The target was divalent-cation tolerance protein CutA.

Target sequence: MSARLVVLCASNSEEEARRIARAVVGKQLAACVNIVPGATSIYRWEGAIEEASEWLLLMKTTAAAYPHLEREIRALHSYSVPEIIALPIERGAESYLSWMDAGTVTGDAT

Starting antibody Fv, numbered sequentially along each chain: VH: QITLKESGPTLVKPTQTLTLTCTVSGFSLTRYYVHWIRQPPGKALEWLGVIFTNGNKFYNAAFMSRLTITKDNSKNQVVLTMNNMDPVDTATYYCARVNLSNLQIEYWGQGTLVTVSS VL: DIQMTQSPSSLSASVGDRVTITCKASQDVFFMLAWYQQKPGKAPKLLIYDASNRATGVPDRFSGSGYGTDFTFTISSLQPEDIATYFCQQLLYYPYTFGQGTKLEIK

Structure prediction before any mutation:
């Protein structure tokens, strides 16, 4: 049984966020992606404090799919250092978690 | 109303640098990407590259050694620069924007024909 | 890069005929496939997006189908104003790539 994950990723535009989301769902690397507009990101980059408006992607996936998911995000993302971090799903509704498992690759698919 | 319009020279000599300006209206370059696409006469469309909202770019590898795309958000302008023009670069050049509802390239400029000849 | 191969490269048909054009992608593009109409001297016009959805204002004689690598575009009853070049485009990976086009003529 593969662990279930929520993967956080930020994008600089709705165009990119939608492109990433459609690709990773279409390839079954994530069962679902929520796109949340209106994020303000404040961070240090090359010695300066920067601020950006971003779209936050919440990707529902499994540990088995995660290596392929990360690779796909990197292939599509415009940033050289994209935000890609995973959080374990400690608990969830069993029917939803089963749906997630059925909607993602098992790790032996490419 | 969303519009894009290409402007620049229509005749360029071999080895010269082409500079085309795309002037946009009805949307902000801080929120939307602009794509450059060309079409040689009687041939397929060729995607050249895109400039992202943060100013970074992705270029088609076939052109990346000669291609520069820049923008000025306050002037609503995106600039294509292509070095070392050759007669095979004769084409209609378009700037274009995606429609976010379907992610298709749906807003096209009228296009400008650039002829490269001695 | 994903190559898009259209068939046929040209086609001649009579008004009222059913016309079919195919497009094959060199890699899986899922449903991320569009069909365009282009008349001489004009920018391309979107007809079909997501393989099968008609764009706004497009007559229902135009349709598309397919998923993955094999796609079909159909004009159910050819009209005189349908003389144009038609081409597909994949929109999954940069560089976005286009089919070489199918020139449609009326007999």
């Amino acid at each position: 049984m593969s662990a279930r994950l929520v993967v956080l990723c930020a994008s600089n535009s709705e165009e990119e966020a939608r492109r990433i989301a459609r690709a990773v769902v279409g390839k079954q690397l994530a069962a679902c992606v929520n796109i949340v507009p209106g994020a303000t990101s404040i961070y240090r980059w090359e010695g300066a404090i920067e601020e950006a408006s971003e779209w936050l992607l919440l990707m529902k996936t499994t540990a088995a799919a995660y290596p392929h998911l990360e690779r796909e995000i990197r292939a599509l993302h415009s940033y050289s250092v994209p935000e890609i971090i995973a959080l374990p799903i400690e608990r969830g509704a069993e029917s939803y978690l089963s749906w997630m498992d059925a909607g993602t690759v098992t790790g032996d698919a490419t | 109303q969303i519009t894009l319009k290409e402007s620049g020279p229509t005749l360029v000599k071999p080895t010269q640098t082409l500079t085309l300006t795309c002037t946009v209206s009805g949307f902000s370059l801080t929120r939307y990407y602009v794509h450059w696409i060309r079409q040689p006469p009687g041939k397929a469309l060729e995607w050249l590259g895109v400039i992202f909202t943060n100013g970074n770019k992705f270029y088609n590898a076939a052109f990346m050694s000669r291609l520069t795309i820049t923008k000025d958000n306050s002037k609503n302008q995106v600039v294509l620069t292509m070095n070392n023009m050759d007669p095979v670069d004769t084409a209609t050049y378009y700037c274009a924007r995606v429609n976010l509802s379907n992610l298709q390239i749906e807003y096209w400029g009228q296009g400008t024909l650039v002829t490269v000849s001695s | 890069d994903i190559q898009m191969t259209q068939s046929p490269s040209s086609l001649s048909a009579s008004v009222g005929d059913r016309v079919t054009i195919t497009c094959k992608a060199s890699q899986d593009v899922f449903f991320m496939l569009a069909w365009y109409q282009q008349k001489p001297g004009k920018a391309p016009k979107l007809l079909i997006y997501d393989a099968s959805n008609r764009a706004t204002g497009v007559p229902d004689r135009f349709s598309g189908s397919g998923y993955g690598t094999d796609f079909t575009f159909t004009i159910s009853s050819l009209q005189p104003e349908d003389i144009a070049t038609y081409f597909c485009q994949q929109l999954l990976y940069y560089p976005y790539t286009f089919g070489q086009g199918t020139k449609l003529e009326i007999k």

All structures and binding outcomes described here were computed rather than measured.

## Design 1

VH F52L with VL Y94E scored below the starting design, which remained the incumbent. VH Phe52 had rested against target Ser78, which leucine only grazed, and glutamate lost the packing of VL Tyr94 on target Arg19. Hydrogen bonds from VH His35 to target Glu15 and from VH Thr53 to the target Asn12 backbone also disappeared. Neither mutation was tested alone.

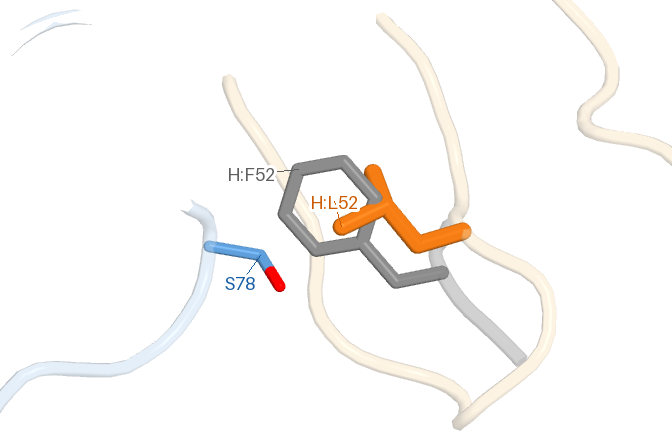
VH F52L beside target Ser78, with the old side chain gray, the new one orange and the target blue. The close-ups each come from a single predicted structure, whose polar contacts are dashed; the description keeps to bonds found in a majority of the models.

## Design 2

The calculation strongly disfavored VH Y33H with VH T53L. VH Tyr33 had hydrogen-bonded to target Asn12 and Ser13, and VH Thr53 to Asn12. The variant could not be placed reliably, so its contacts were unknown, though losing the threonine hydroxyl at this polar loop may have contributed.

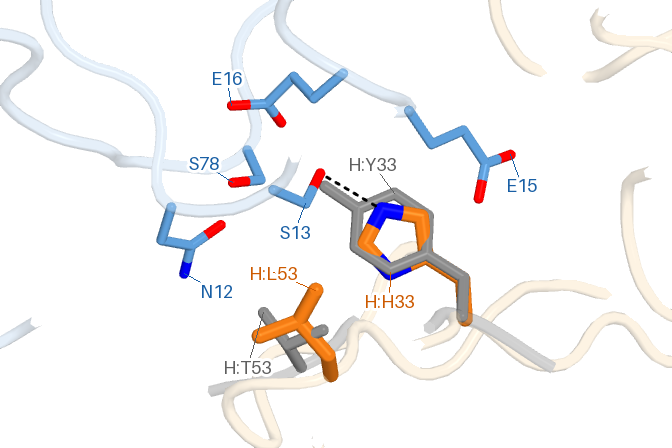
VH Y33H and T53L with target Asn12, Ser13, Glu15, Glu16 and Ser78.

## Design 3

VH Y33R with VH H35K was predicted to impair binding severely. VH Tyr33 had lain against target Glu15 and Glu16, while VH His35 hydrogen-bonded to Glu15. Positive charges might seem suited to these acids, but no dependable binding geometry emerged. The long side chains may have fitted poorly.

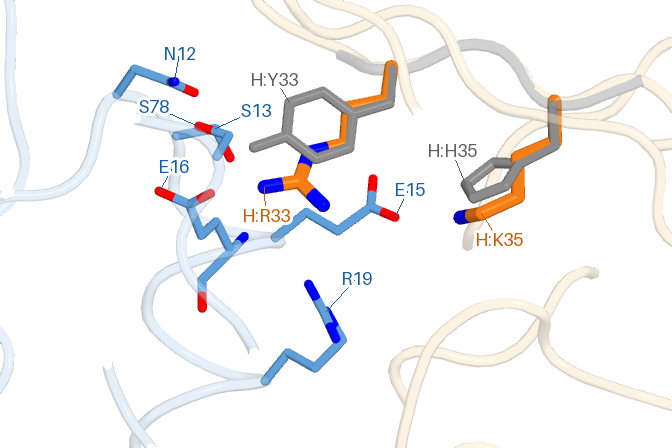
VH Y33R and H35K overlaid on the incumbent's pose, near target Asn12, Ser13, Glu15 and Glu16.

## Design 4

Combining VH F52R and VH L103N gave a design that scored far below the incumbent. VH Phe52 had contacted target Ser78, and VH Leu103 had leaned on target Arg18 and Arg22. Asparagine plausibly covered the arginines' hydrocarbon stems less well, but the variant's placement was too uncertain to confirm this.

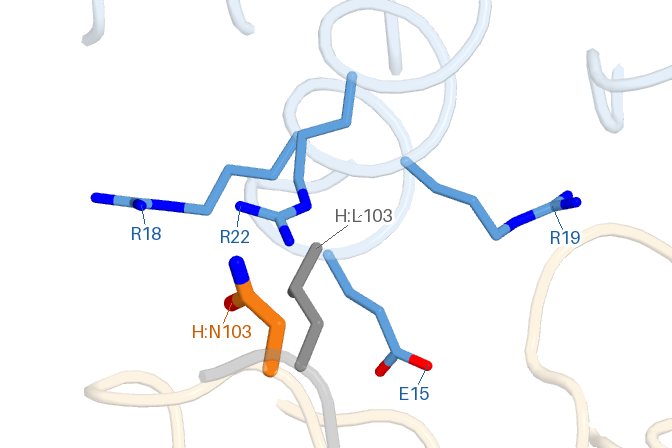
VH L103N superimposed on the incumbent's pose, with target Glu15, Arg18, Arg19 and Arg22.

## Design 5

VH N56I with VL L92Y was expected to reduce affinity sharply. VH Asn56 had no persistent partner, whereas VL Leu92 touched target Ala23 and hydrogen-bonded through its backbone to target Arg19. Tyrosine may have been too bulky against this helix, although no trustworthy complex was obtained and either mutation could have been responsible.

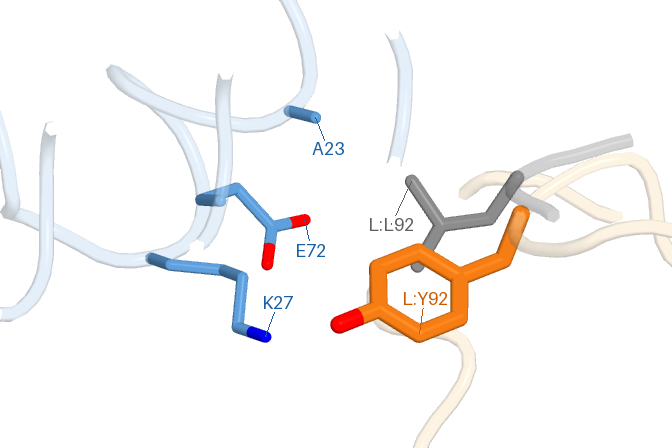
VL L92Y overlaid on the incumbent's pose, near target Ala23, Lys27 and Glu72.

## Design 6

VL L92I scored about level with the incumbent and was not kept. Isoleucine preserved both the packing against target Ala23 and the backbone hydrogen bond to target Arg19, consistent with its similar size and hydrophobicity.

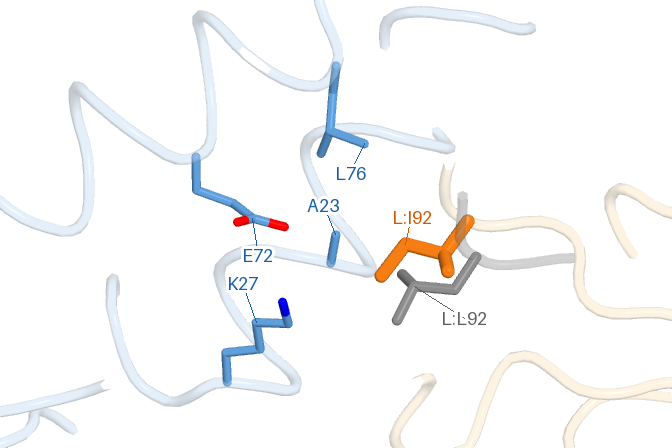
VL L92I with target Ala23, Lys27, Glu72 and Leu76.

## Design 7

VH F52Q with VH N54S was favored by the calculation and became the incumbent. Glutamine only brushed target Ser78, where phenylalanine had packed, and serine kept a marginal contact with target Asn12 but not Tyr79. Elsewhere, VH Leu103 and VL Leu91 gained backbone hydrogen bonds to target Arg19, while the same VH His35 and Thr53 bonds lapsed as in Design 1. The benefit may therefore have come from the interface resettling around Arg19.

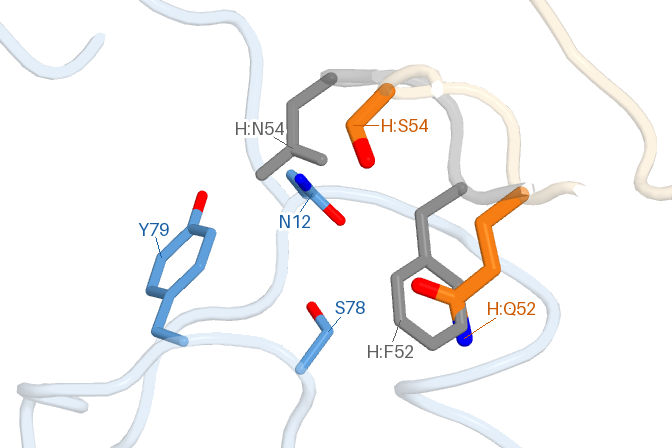
VH F52Q and N54S with target Asn12, Ser78 and Tyr79.

## Design 8

VH V98W with VL F30P scored far below the new incumbent. Tryptophan still met target Glu15, and proline still met target Gly26 and Lys27. Target Arg19 lost its backbone bond from VH Leu103 and its packing with VL Tyr96, but gained a backbone bond from VL Leu92. These shifts hardly explained so large a drop; tryptophan's bulk or proline's rigidity may have strained the loops.

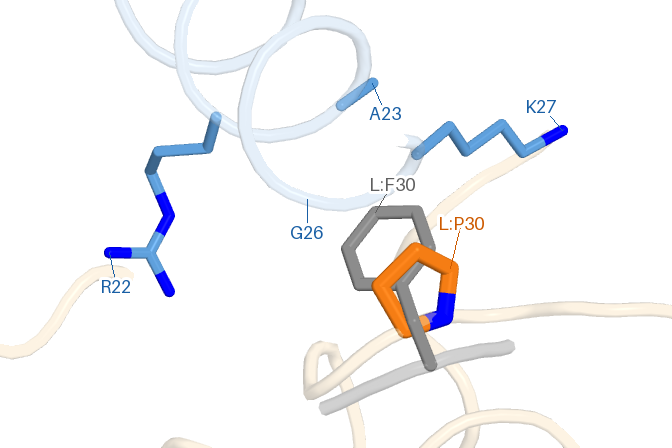
VL F30P with target Arg22, Ala23, Gly26 and Lys27.

## Design 9

The single mutation VH Y33D was predicted to improve binding and was carried forward. Aspartate kept tyrosine's hydrogen bond to target Ser13 and its contact with target Glu15, despite bringing like charges together. VH His35 regained its bond to Glu15, and VH Gln52 now touched and hydrogen-bonded to target Asn12. The shorter side chain probably let its neighbors approach closely enough to outweigh the repulsion.

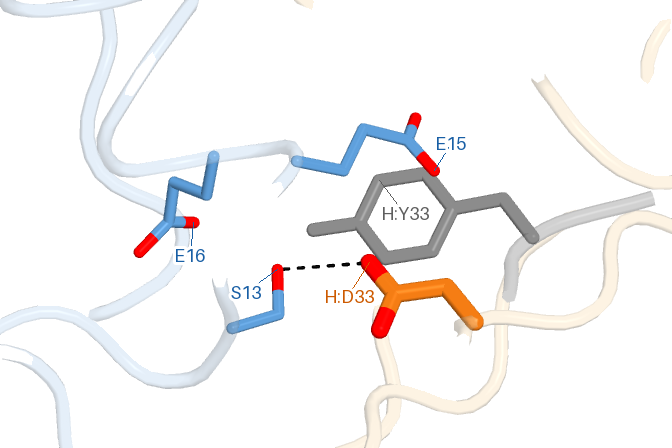
VH Y33D with target Ser13, Glu15 and Glu16.

## Design 10

Together, VH S54N and VH F58K were expected to enhance affinity, and both entered the incumbent. The restored VH Asn54 kept the hydrogen bonds that serine had by then formed with target Asn12, and also reached target Ser53, packing there and bonding to its backbone. VH Lys58 retained phenylalanine's contact with target Ser78 and added a hydrogen bond to its backbone. Both mutations seemed to supply donors for exposed backbone, though their contributions were not separated.

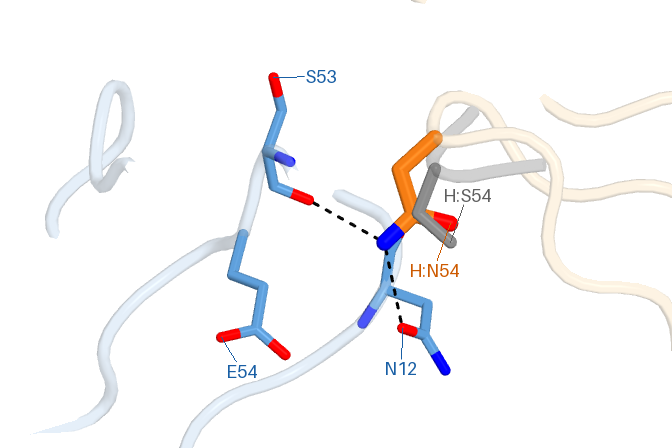
VH S54N with target Asn12, Ser53 and Glu54.

## Design 11

VL Y93K with VL Y94L was heavily disfavored. VL Tyr93 had hydrogen-bonded to target Lys27 and Glu72 while lying across Glu72, Ala75 and Leu76; lysine merely skimmed Ala75. Leucine lost the contact of VL Tyr94 with target Ser78, and bonds from VH Asn54 and Lys58 to the target backbone also broke. Removing the rings may have loosened the wider interface.

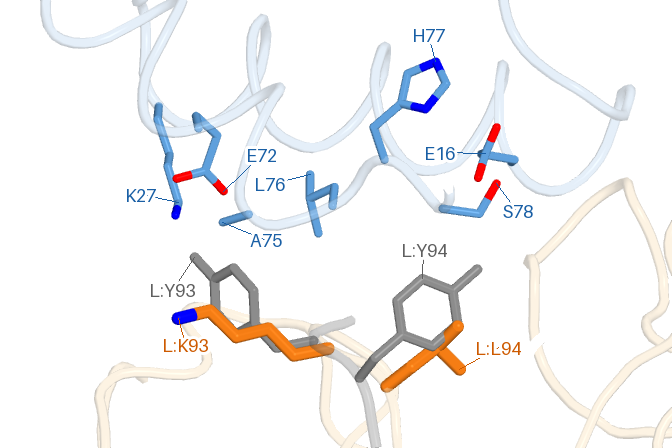
VL Y93K and Y94L with target residues including Lys27, Glu72, Ala75, Leu76 and Ser78.

## Design 12

Predicted binding was essentially unchanged by VH N102S with VL L92I, and the incumbent stayed. Neither residue at VH 102 engaged the target consistently. VL Leu92 now sat against target Leu76, as did isoleucine. VL Met32 lost its packing with target Arg22 at no evident cost.

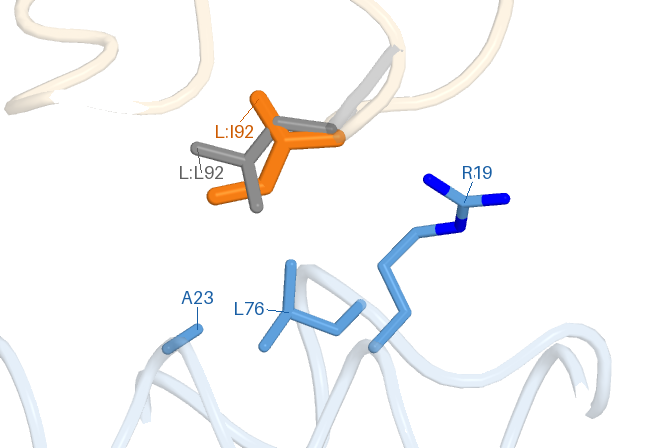
VL L92I with target Arg19, Ala23 and Leu76.

## Design 13

Tried alone on this incumbent, VL L92I scored about the same and was not adopted. Contact with target Leu76 persisted, again suggesting that either aliphatic residue fitted. Bonds from VH Asn54 and Lys58 to the backbone of target Asn12 and Ser78 vanished without penalty, which cautioned against crediting them with the gain in Design 10.

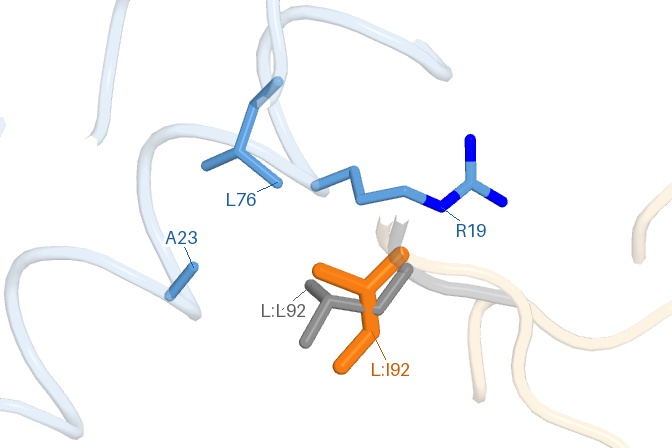
VL L92I beside target Arg19, Ala23 and Leu76.

## Design 14

The calculation was indifferent to VH N102S with VL Y96F, leaving the incumbent in place. VH 102 still had no lasting contact. Phenylalanine packed against target Arg19, which VL Tyr96 had only grazed, but VH Leu103 lost its packing and backbone bond there. The changes may have offset each other.

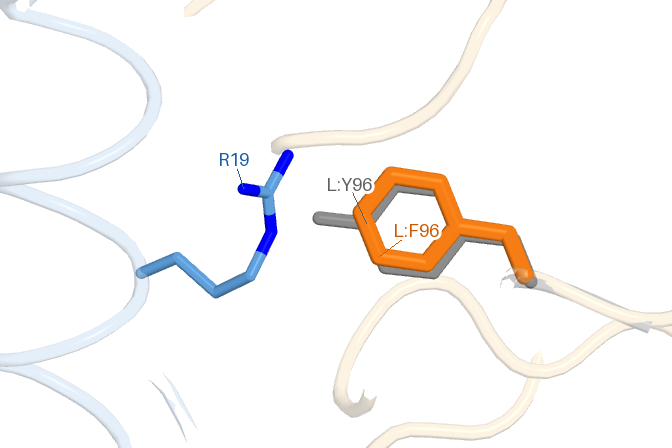
VL Y96F with target Arg19.

## Design 15

VL Y96F by itself scored on a par with the incumbent and was not retained. Phenylalanine again settled against target Arg19, at the expense of contacts from VH Leu103 and VL Leu91, while VL Tyr94 gained a hydrogen bond to target Glu16. The hydroxyl at VL 96 appeared dispensable.

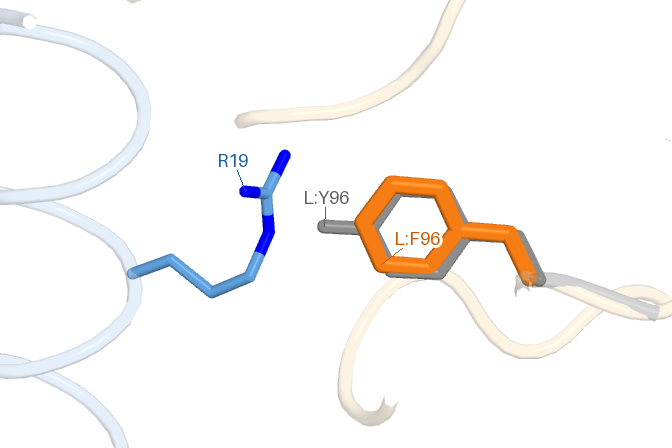
VL Y96F beside target Arg19.

## Design 16

VL Y93D with VL Y96R was predicted to impair binding greatly. Arginine exchanged a faint contact with target Arg19 for a salt bridge to target Glu15. Aspartate, however, kept only target Leu76 among the partners of VL Tyr93, and VH Asn54 and Lys58 also lost contacts. As in Design 11, removing Tyr93 was a likely cause, though it was never isolated.

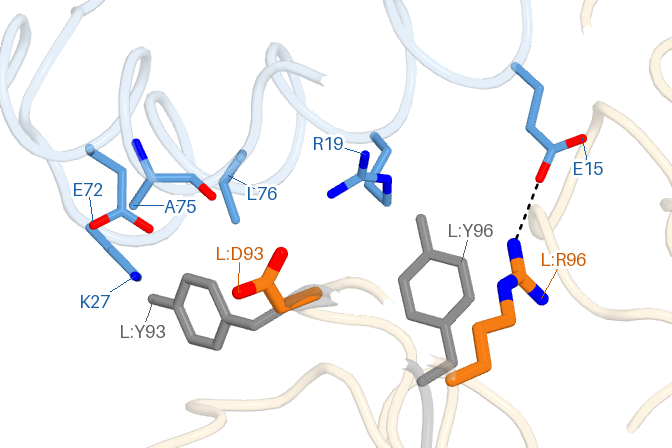
VL Y93D and Y96R with target Glu15, Arg19, Lys27, Glu72, Ala75 and Leu76.

## What the predictions favored

Design 10 was the best overall and scored far above the start. It carried VH Y33D, F52Q and F58K, with VH 54 back at asparagine.

Final sequence: VH: QITLKESGPTLVKPTQTLTLTCTVSGFSLTRYDVHWIRQPPGKALEWLGVIQTNGNKKYNAAFMSRLTITKDNSKNQVVLTMNNMDPVDTATYYCARVNLSNLQIEYWGQGTLVTVSS VL: DIQMTQSPSSLSASVGDRVTITCKASQDVFFMLAWYQQKPGKAPKLLIYDASNRATGVPDRFSGSGYGTDFTFTISSLQPEDIATYFCQQLLYYPYTFGQGTKLEIK

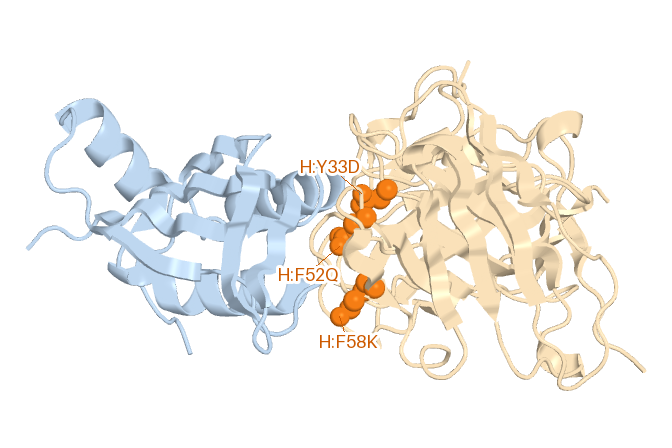
The final complex, with the target pale blue, the binder pale orange and side chains that differ from the start as orange spheres.

Around target Asn12, Ser13 and Ser78, the predictions favored hydrogen-bonding side chains over the original VH aromatics: a short aspartate at VH 33, the only gain traced to one mutation, with glutamine at 52 and lysine at 58. VH Thr53, Asn54 and Asn56 completed this polar network, and VH His35 bonded to target Glu15.

Along the target helices, the favored design kept its hydrophobic contacts: VH Val98 and Leu100 at target Glu15, VH Leu103 across target Arg18, Arg19 and Arg22, and VL Phe30 at target Lys27. VL Asp50 paired with Arg22, while VL Tyr93 offered a ring and a hydroxyl to the patch around target Glu72. Isoleucine was tolerated at VL 92, and phenylalanine at VL 96.

The changes to avoid, all inferred from paired mutations, were long cations at VH 33, 35 or 52, leucine at VH 53, extra bulk at VH 98 or VL 92, proline at VL 30, and replacement of VH Leu103, VL Tyr93 or VL Tyr94. Size and hydrogen-bond geometry appeared to be better guides to predicted affinity than charge matching alone.